# Reading an interface through single substitutions: a minibinder for an A/B barrel protein

The target is a stress-response A/B barrel domain-containing protein from Bacteroidia; the sequence used here may be only one domain of it. Its binding site combines a helical surface with neighboring strand and loop residues. The binder is a helical miniprotein of 68 residues.

Target sequence: MKNAPSDVLVHHVYFWLHEPDSPDAREQMQRALEELSTIETIRYAHLGVPAATESRDVVDHSYTYSLMLFFDSKEDQDSYQIDSQHLQFVEENQHLWERVIVYDSVKW

Starting binder sequence: GEVLTETDENVMFAFKEASLKYTAEEAVEILERLAKENGDKYAMKYVRILKKKNSREMETFIALLFYL

Predicted complex (target, then binder):
């Protein structure tokens, strides 16, 4: 008996903006992330900022935005990566951030 | 957003694969060749953008395109 196929992939991106206190930069970034999250192959999206949790050595509140995307497969993520909305997101907005980190994970 | 044709998708996937194997400059040369062979105006847009960049900027942009 075969398990149901599922390659749930979590694509989690943290952005540090050059000017994290700029209202204009934040407005542009938030609109861009919202538009990006409409790409059809995305199953679920969480768009966030650092939560107001306790400051501890293991808690990194230094990022500006968090983008967490769920895909049903690696193929769906590959399609997202070359989607014209994703390419446009990078082209138009990369000047806003000074640092990004990507963590991709799959179900164990 | 813009709907990509099957040709657009194939060219951009080949570019992604090239970027994993070759230098950024070599991968852009491959992208240009494929875009011209296929008359792919969408891919030619990225050839033009990438050719304006120095090597470090090119590597960074490619990484963002395919891994962000």
């Amino acid at each position: 008996m075969k398990n149901a196929p599922s390659d749930v992939l979590v694509h989690h991106v943290y952005f540090w903006l050059h000017e994290p206190d700029s209202p204009d930069a934040r407005e542009q970034m938030q609109r861009a992330l919202e538009e990006l999250s409409t790409i059809e192959t995305i199953r679920y999206a969480h768009l966030g900022v650092p939560a107001a949790t306790e400051s501890r050595d293991v808690v990194d509140h230094s990022y500006t935005y968090s983008l967490m995307l769920f895909f049903d497969s690696k193929e769906d993520q590959d399609s997202y990566q070359i989607d014209s909305q994703h390419l446009q997101f990078v082209e138009e907005n990369q000047h806003l951030w000074e640092r990004v980190i990507v963590y991709d994970s799959v179900k164990w | 957003g813009e709907v990509l044709t099957e040709t657009d998708e194939n060219v951009m996937f080949a570019f992604k694969e090239a970027s994993l194997k070759y230098t950024a400059e070599e991968a852009v040369e491959i992208l240009e060749r494929l875009a011209k062979e296929n008359g792919d105006k969408y891919a030619m847009k990225y050839v033009r953008i990438l050719k304006k960049k120095n090597s470090r900027e090119m590597e960074t942009f490619i990484a963002l395109l395919f891994y962000l």

The helical part of the site includes target residues K74, D78, I82, L87, V90 and Q94. Strands supply H11, V13, F15 and V100, and a loop supplies W97. The binder meets them with helices 1, 3 and 4 and both ends of its chain.

All structures and binding effects here are computational predictions, not measurements. Each mutant carries one substitution in the binder and is compared with the baseline, the best design up to that point.

## F66Y

Binder F66, in helix 4, rests against target I82. Tyrosine adds a hydroxyl to its ring, and predicted binding is reduced. Y66 makes a backbone hydrogen bond to target Q81 but loses the I82 packing, which the new bond apparently does not offset.

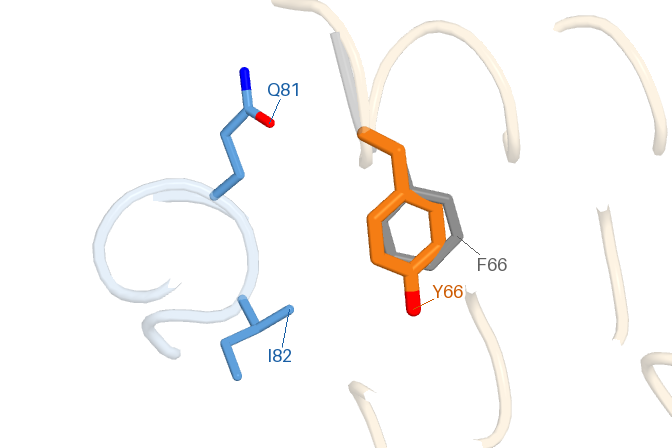
F66Y near target Q81 and I82, with the old side chain in gray, the new one in orange and target residues in blue. In every panel, a dashed line is a polar contact in that particular model; the text goes by what most predictions agree on, which may be fewer bonds.

## K16W

In helix 1, K16 forms a salt bridge with target D78 while lying near the like-charged target K74. Substituting tryptophan is predicted to weaken binding. W16 packs on D78, but a neutral ring is probably a poorer partner for a carboxylate than lysine is.

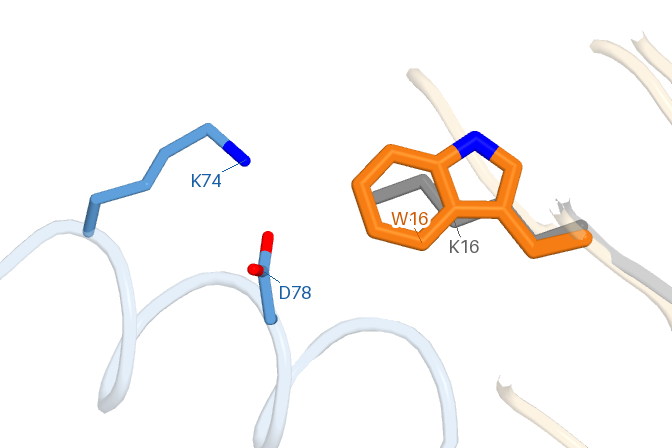
K16W with target K74 and D78.

## G1V

The binder's N-terminal glycine only grazes target S84 and Q85. With valine there, the mutant comes out behind in the prediction. V1 finds no lasting contact, so it may restrict a flexible terminus while offering nothing in return.

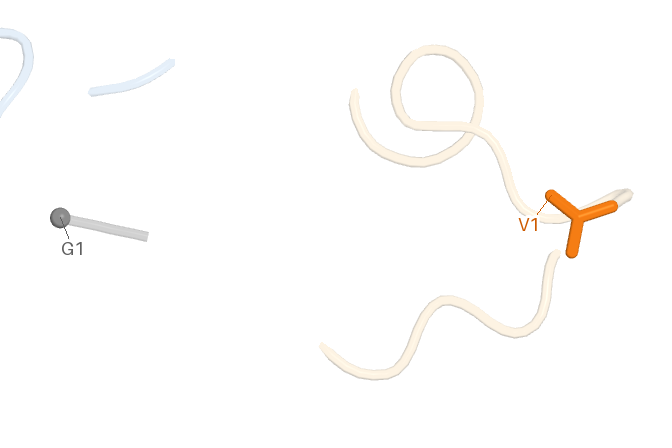
G1V, with the old binder laid onto the new pose and no target residue near enough to draw.

## L68Y

The C-terminal L68 sits among target V13, F15, F89, W97 and V100, and its backbone hydrogen-bonds to target H11 and Y80. Changing it to tyrosine is expected to reduce affinity sharply. The mutant cannot be placed reliably on the target. A larger, rigid side chain with a polar tip probably fits this hydrophobic pocket badly.

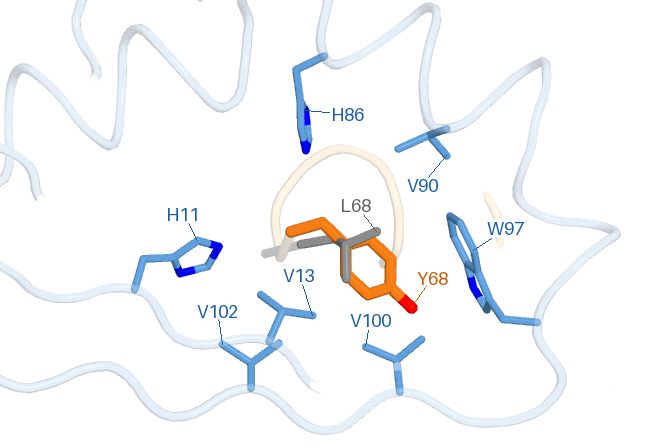
L68Y with target H11, V13, H86, V90, W97, V100 and V102.

## L68H

Histidine, a smaller ring than tyrosine, now replaces the same pocket-filling leucine. Predicted binding is greatly reduced, and again the binder's placement is uncertain. Shrinking the ring is evidently not enough, perhaps because histidine is still flat and brings polar nitrogens into nonpolar surroundings.

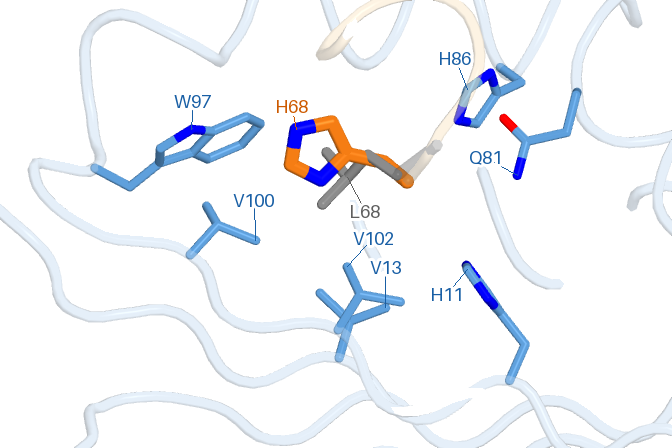
L68H with target H11, V13, Q81, H86, W97, V100 and V102.

## F61H

F61, in helix 4, lies across target V90, E91 and Q94. Histidine here is predicted to weaken binding. H61 still packs on V90 and E91 and hydrogen-bonds to Q94, while binder K53 takes over from K45 as the salt-bridge partner of E91. Binder L65, however, loses its contacts with target H86 and V90. Hydrophobic coverage seems to be worth more here than the added hydrogen bond.

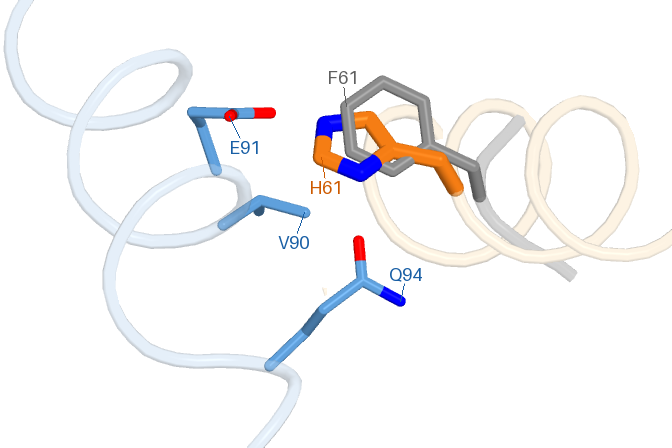
F61H with target V90, E91 and Q94.

## E9K

E9, in helix 1, packs against target I82, and lysine reverses its charge. Predicted binding is greatly improved, and E9K joins the baseline.

K9 still packs on I82. The binder's N-terminus also engages more closely: G1 makes a backbone hydrogen bond to target Q85, E2 packs on S84 and L4 on I82. A few contacts disappear, including the salt bridge from binder K45 to target E91. K9 forms no salt bridge itself, but a positive charge plausibly suits a target segment containing D78 and D83.

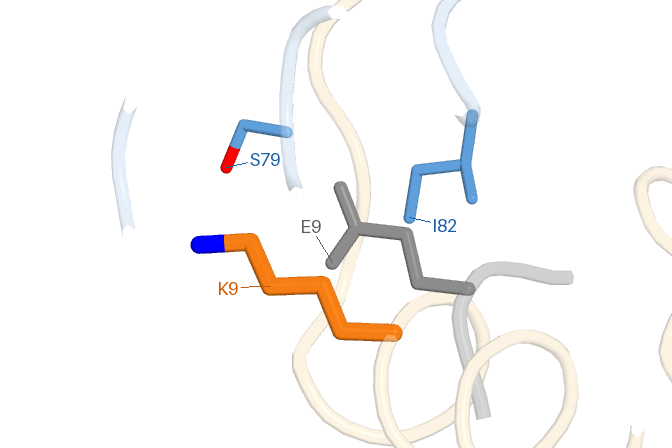
E9K with target S79 and I82.

## F66S

In the new baseline, F66 merely brushes target Q81 and I82. Serine removes the ring altogether, yet predicted binding is essentially unchanged, and the substitution is not kept. S66 makes a backbone hydrogen bond to Q81. Elsewhere, gains and losses appear to balance: binder Y46 picks up packing on target I82, for example, while L64 loses target W97. The ring seems dispensable in this background.

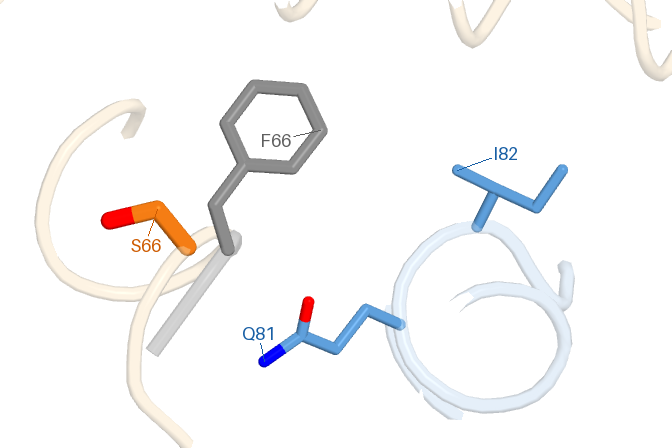
F66S with target Q81 and I82.

## K16D

K16 remains near target K74 in this baseline, though without a steady salt bridge to D78. Aspartate places the opposite charge there. The mutant comes out far behind in the prediction. D16 makes no persistent contact, and binder L65 loses its backbone hydrogen bond to target H86. Repulsion from D78 may outweigh any attraction to K74; together with K16W, this suggests that D78 sets the preference.

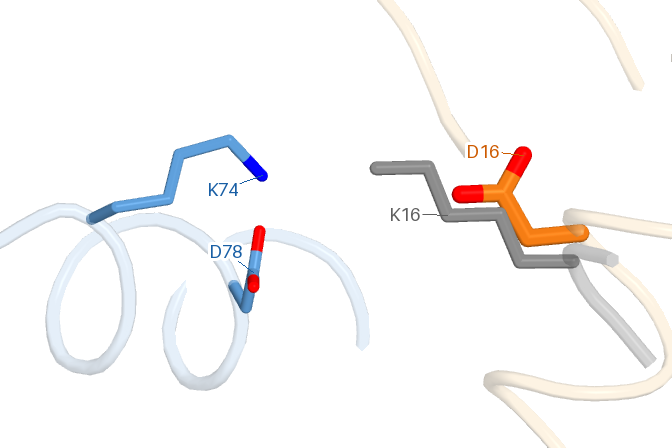
K16D with target K74 and D78.

## K9Q

K9 leans on target I82, and glutamine offers a fairly long side chain without the charge. The substitution is expected to reduce affinity. Q9 keeps the I82 contact, although binder E2 stops packing on target S84. Since glutamate, glutamine and lysine all touch I82, lysine's advantage probably comes from its positive charge.

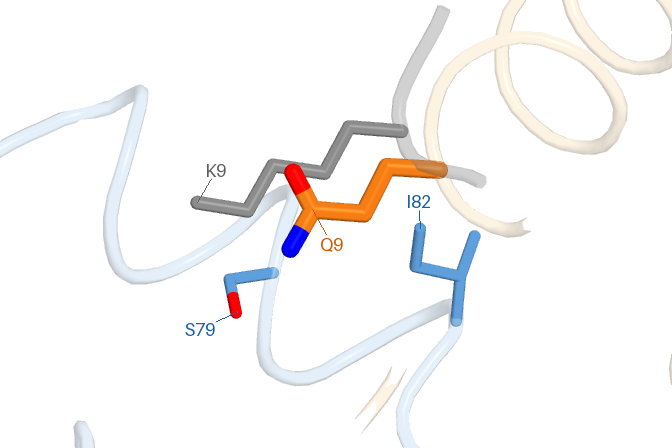
K9Q with target S79 and I82.

## F13K

Binder F13, one helical turn from K9, covers target D78 and I82. With lysine in its place, predicted binding is reduced. K13 holds no stable contact, and binder Y46 loses its hydrogen bond to the I82 backbone. Positive charge does not help everywhere near D78: this position apparently needs a broad nonpolar surface.

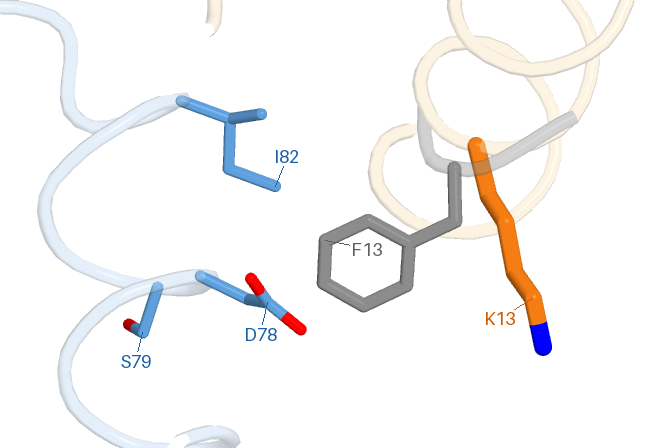
F13K with target D78, S79 and I82.

## F66I

Isoleucine replaces F66, whose ring makes only glancing contact with target Q81 and I82. This is predicted to weaken binding. I66 makes the same backbone bond to Q81 as tyrosine and serine, but binder L65 and Y67 lose backbone hydrogen bonds and L68 loses target V100. The β-branched side chain may disturb the end of helix 4. Across the variants at 66, the Q81 bond brings no predicted gain.

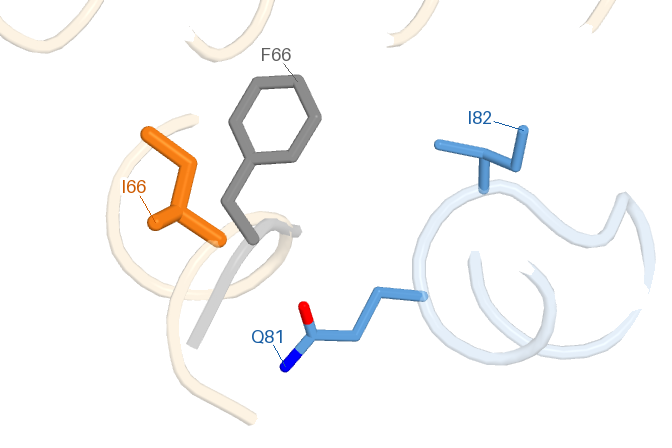
F66I with target Q81 and I82.

## L64I

L64, in helix 4, nestles against target V90, Q94 and W97. Isoleucine has the same atoms but branches closer to the backbone. Predicted binding falls steeply. I64 retains only V90, suggesting that leucine's shape is what lets it reach Q94 and W97. A conservative substitution can be costly where the fit is close.

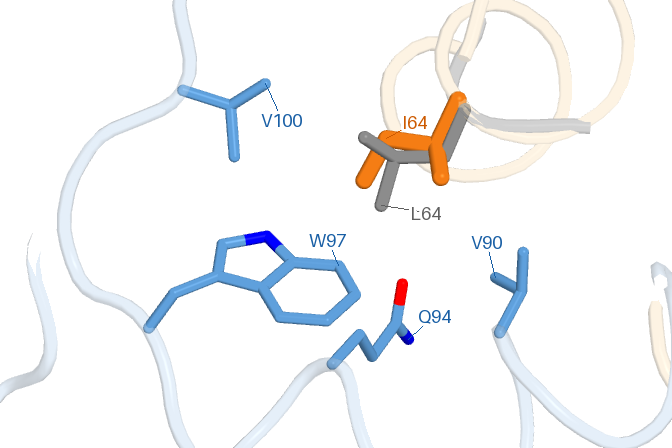
L64I with target V90, Q94, W97 and V100.

## L68F

L68 fills the pocket of target V13, F15, F89, W97 and V100, with backbone hydrogen bonds to H11, Y80 and Q81. Phenylalanine supplies a ring without polar atoms. The mutant finishes far behind in the prediction. F68 packs only on V100, and its backbone bonds to H11 and H86. Polarity alone therefore cannot explain the tyrosine and histidine results; the pocket seems to prefer a branched aliphatic shape to a flat ring.

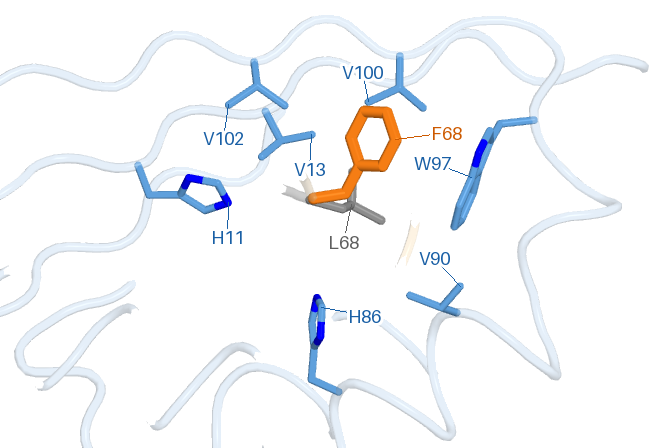
L68F with target H11, V13, H86, V90, W97, V100 and V102.

## L65Y

L65, in helix 4, packs on target L87 and makes a backbone hydrogen bond to H86. Tyrosine at this position is predicted to weaken binding severely. Y65 actually touches more, packing on Q81, I82, H86 and L87 and hydrogen-bonding to the backbones of Q81 and I82. But binder Y67 loses its bond to Q81, and E2 its packing on target S84. The larger ring may gain its contacts by crowding the interface.

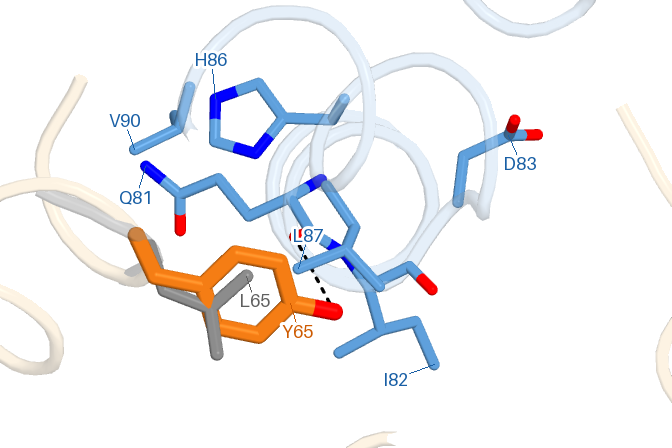
L65Y with target Q81, I82, D83, H86, L87 and V90.

## T60I

T60, in helix 4, is at the fringe of the interface, just skimming target Q94. Isoleucine exchanges its hydroxyl for a nonpolar group. The substitution is expected to enhance affinity and is carried forward alongside E9K. I60 hardly touches Q94 either, and binder E2 and L65 lose contacts with target S84 and H86, so the contacts do not explain the gain. Better support for helix 4 is one possibility.

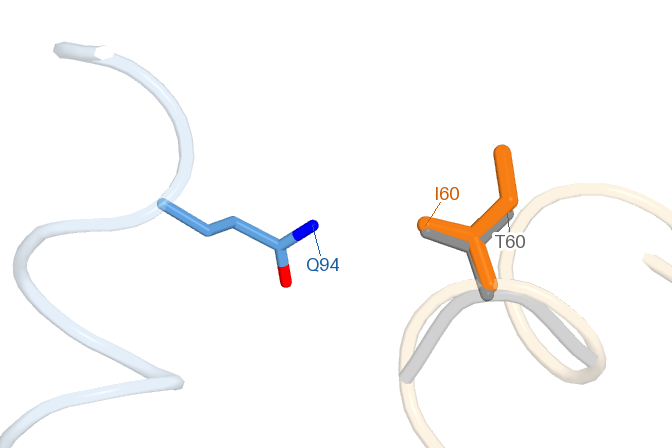
T60I with target Q94.

## L4M

L4, in the N-terminal loop, packs on target I82. With the longer, unbranched methionine, predicted binding is reduced. M4 settles on target S84 instead. The salt bridge from binder K45 to target E91 returns, but G1 loses Q85 and F13 loses D78. Trading hydrophobic I82 for a small polar partner is a likely cost.

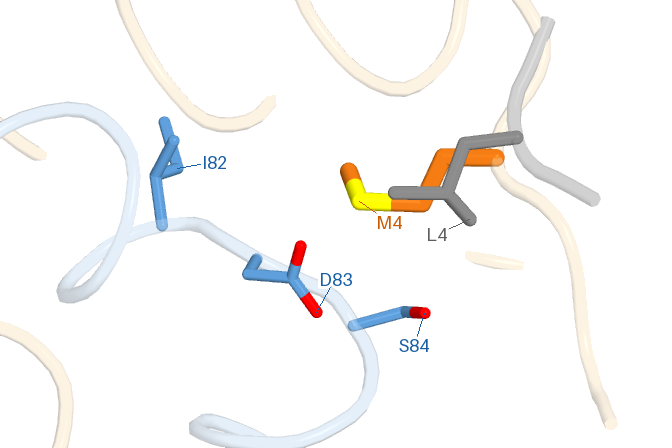
L4M with target I82, D83 and S84, the old binder laid onto the new pose.

## Y46V

Y46, in helix 3, packs on target L87 and hydrogen-bonds to the I82 backbone. Valine is much smaller and has no hydroxyl. The mutant comes out ahead in the prediction and becomes the baseline. V46 keeps the L87 contact, binder Y42 regains packing on L87, and E2 both packs on and hydrogen-bonds to target S84, although G1 lets go of Q85. Removing bulk may allow the neighbors to settle more closely.

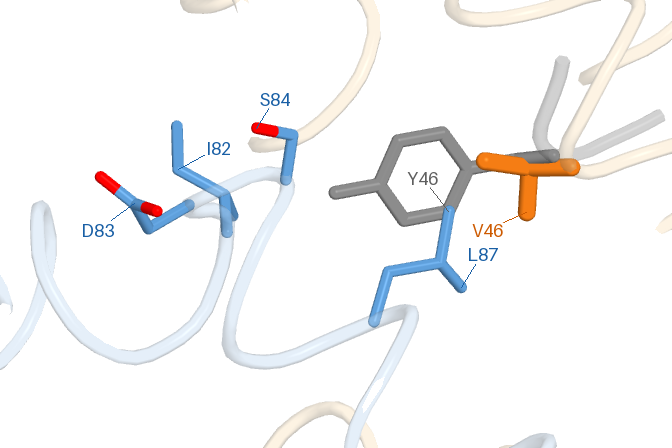
Y46V with target I82, D83, S84 and L87.

## The resulting design

The best design combines E9K, T60I and Y46V. Its predicted binding is greatly improved over the start, and its interface is modelled with confidence.

Final binder sequence: GEVLTETDKNVMFAFKEASLKYTAEEAVEILERLAKENGDKYAMKVVRILKKKNSREMEIFIALLFYL

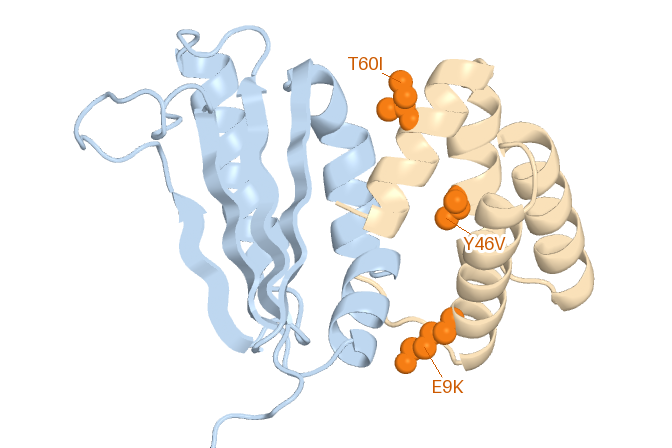
The whole final complex, with the target in pale blue, the binder in pale orange and side chains that differ from the start as orange spheres.

## What this target wants from a binder

The predictions favor a close aliphatic fit at the binder's C-terminus. Leucine at 68 occupies the pocket around target F15, F89, W97 and V100, while its backbone bonds to H11, Y80, Q81 and H86. Leucine is also preferred at 64, against V90, Q94 and W97, and at 65, against L87. Phenylalanine at 61 extends this hydrophobic coverage, and a compact valine at 46 suits L87 better than tyrosine does.

Around target I82, the predictions favor leucine at binder position 4 and phenylalanine at 13, flanked by lysines at 9 and 16 along the acidic stretch that includes D78. At the margins, glycine is preferred to valine at 1 and isoleucine to threonine at 60, while 66 accepts serine as readily as phenylalanine.

The largest predicted penalties come from rings at 65 or 68, β-branching at 64, and negative charge at 9 or 16. Extra hydrogen bonds and contacts are a poor guide by themselves: a substitution tends to fare better in the predictions when it also preserves the fit of its neighbors.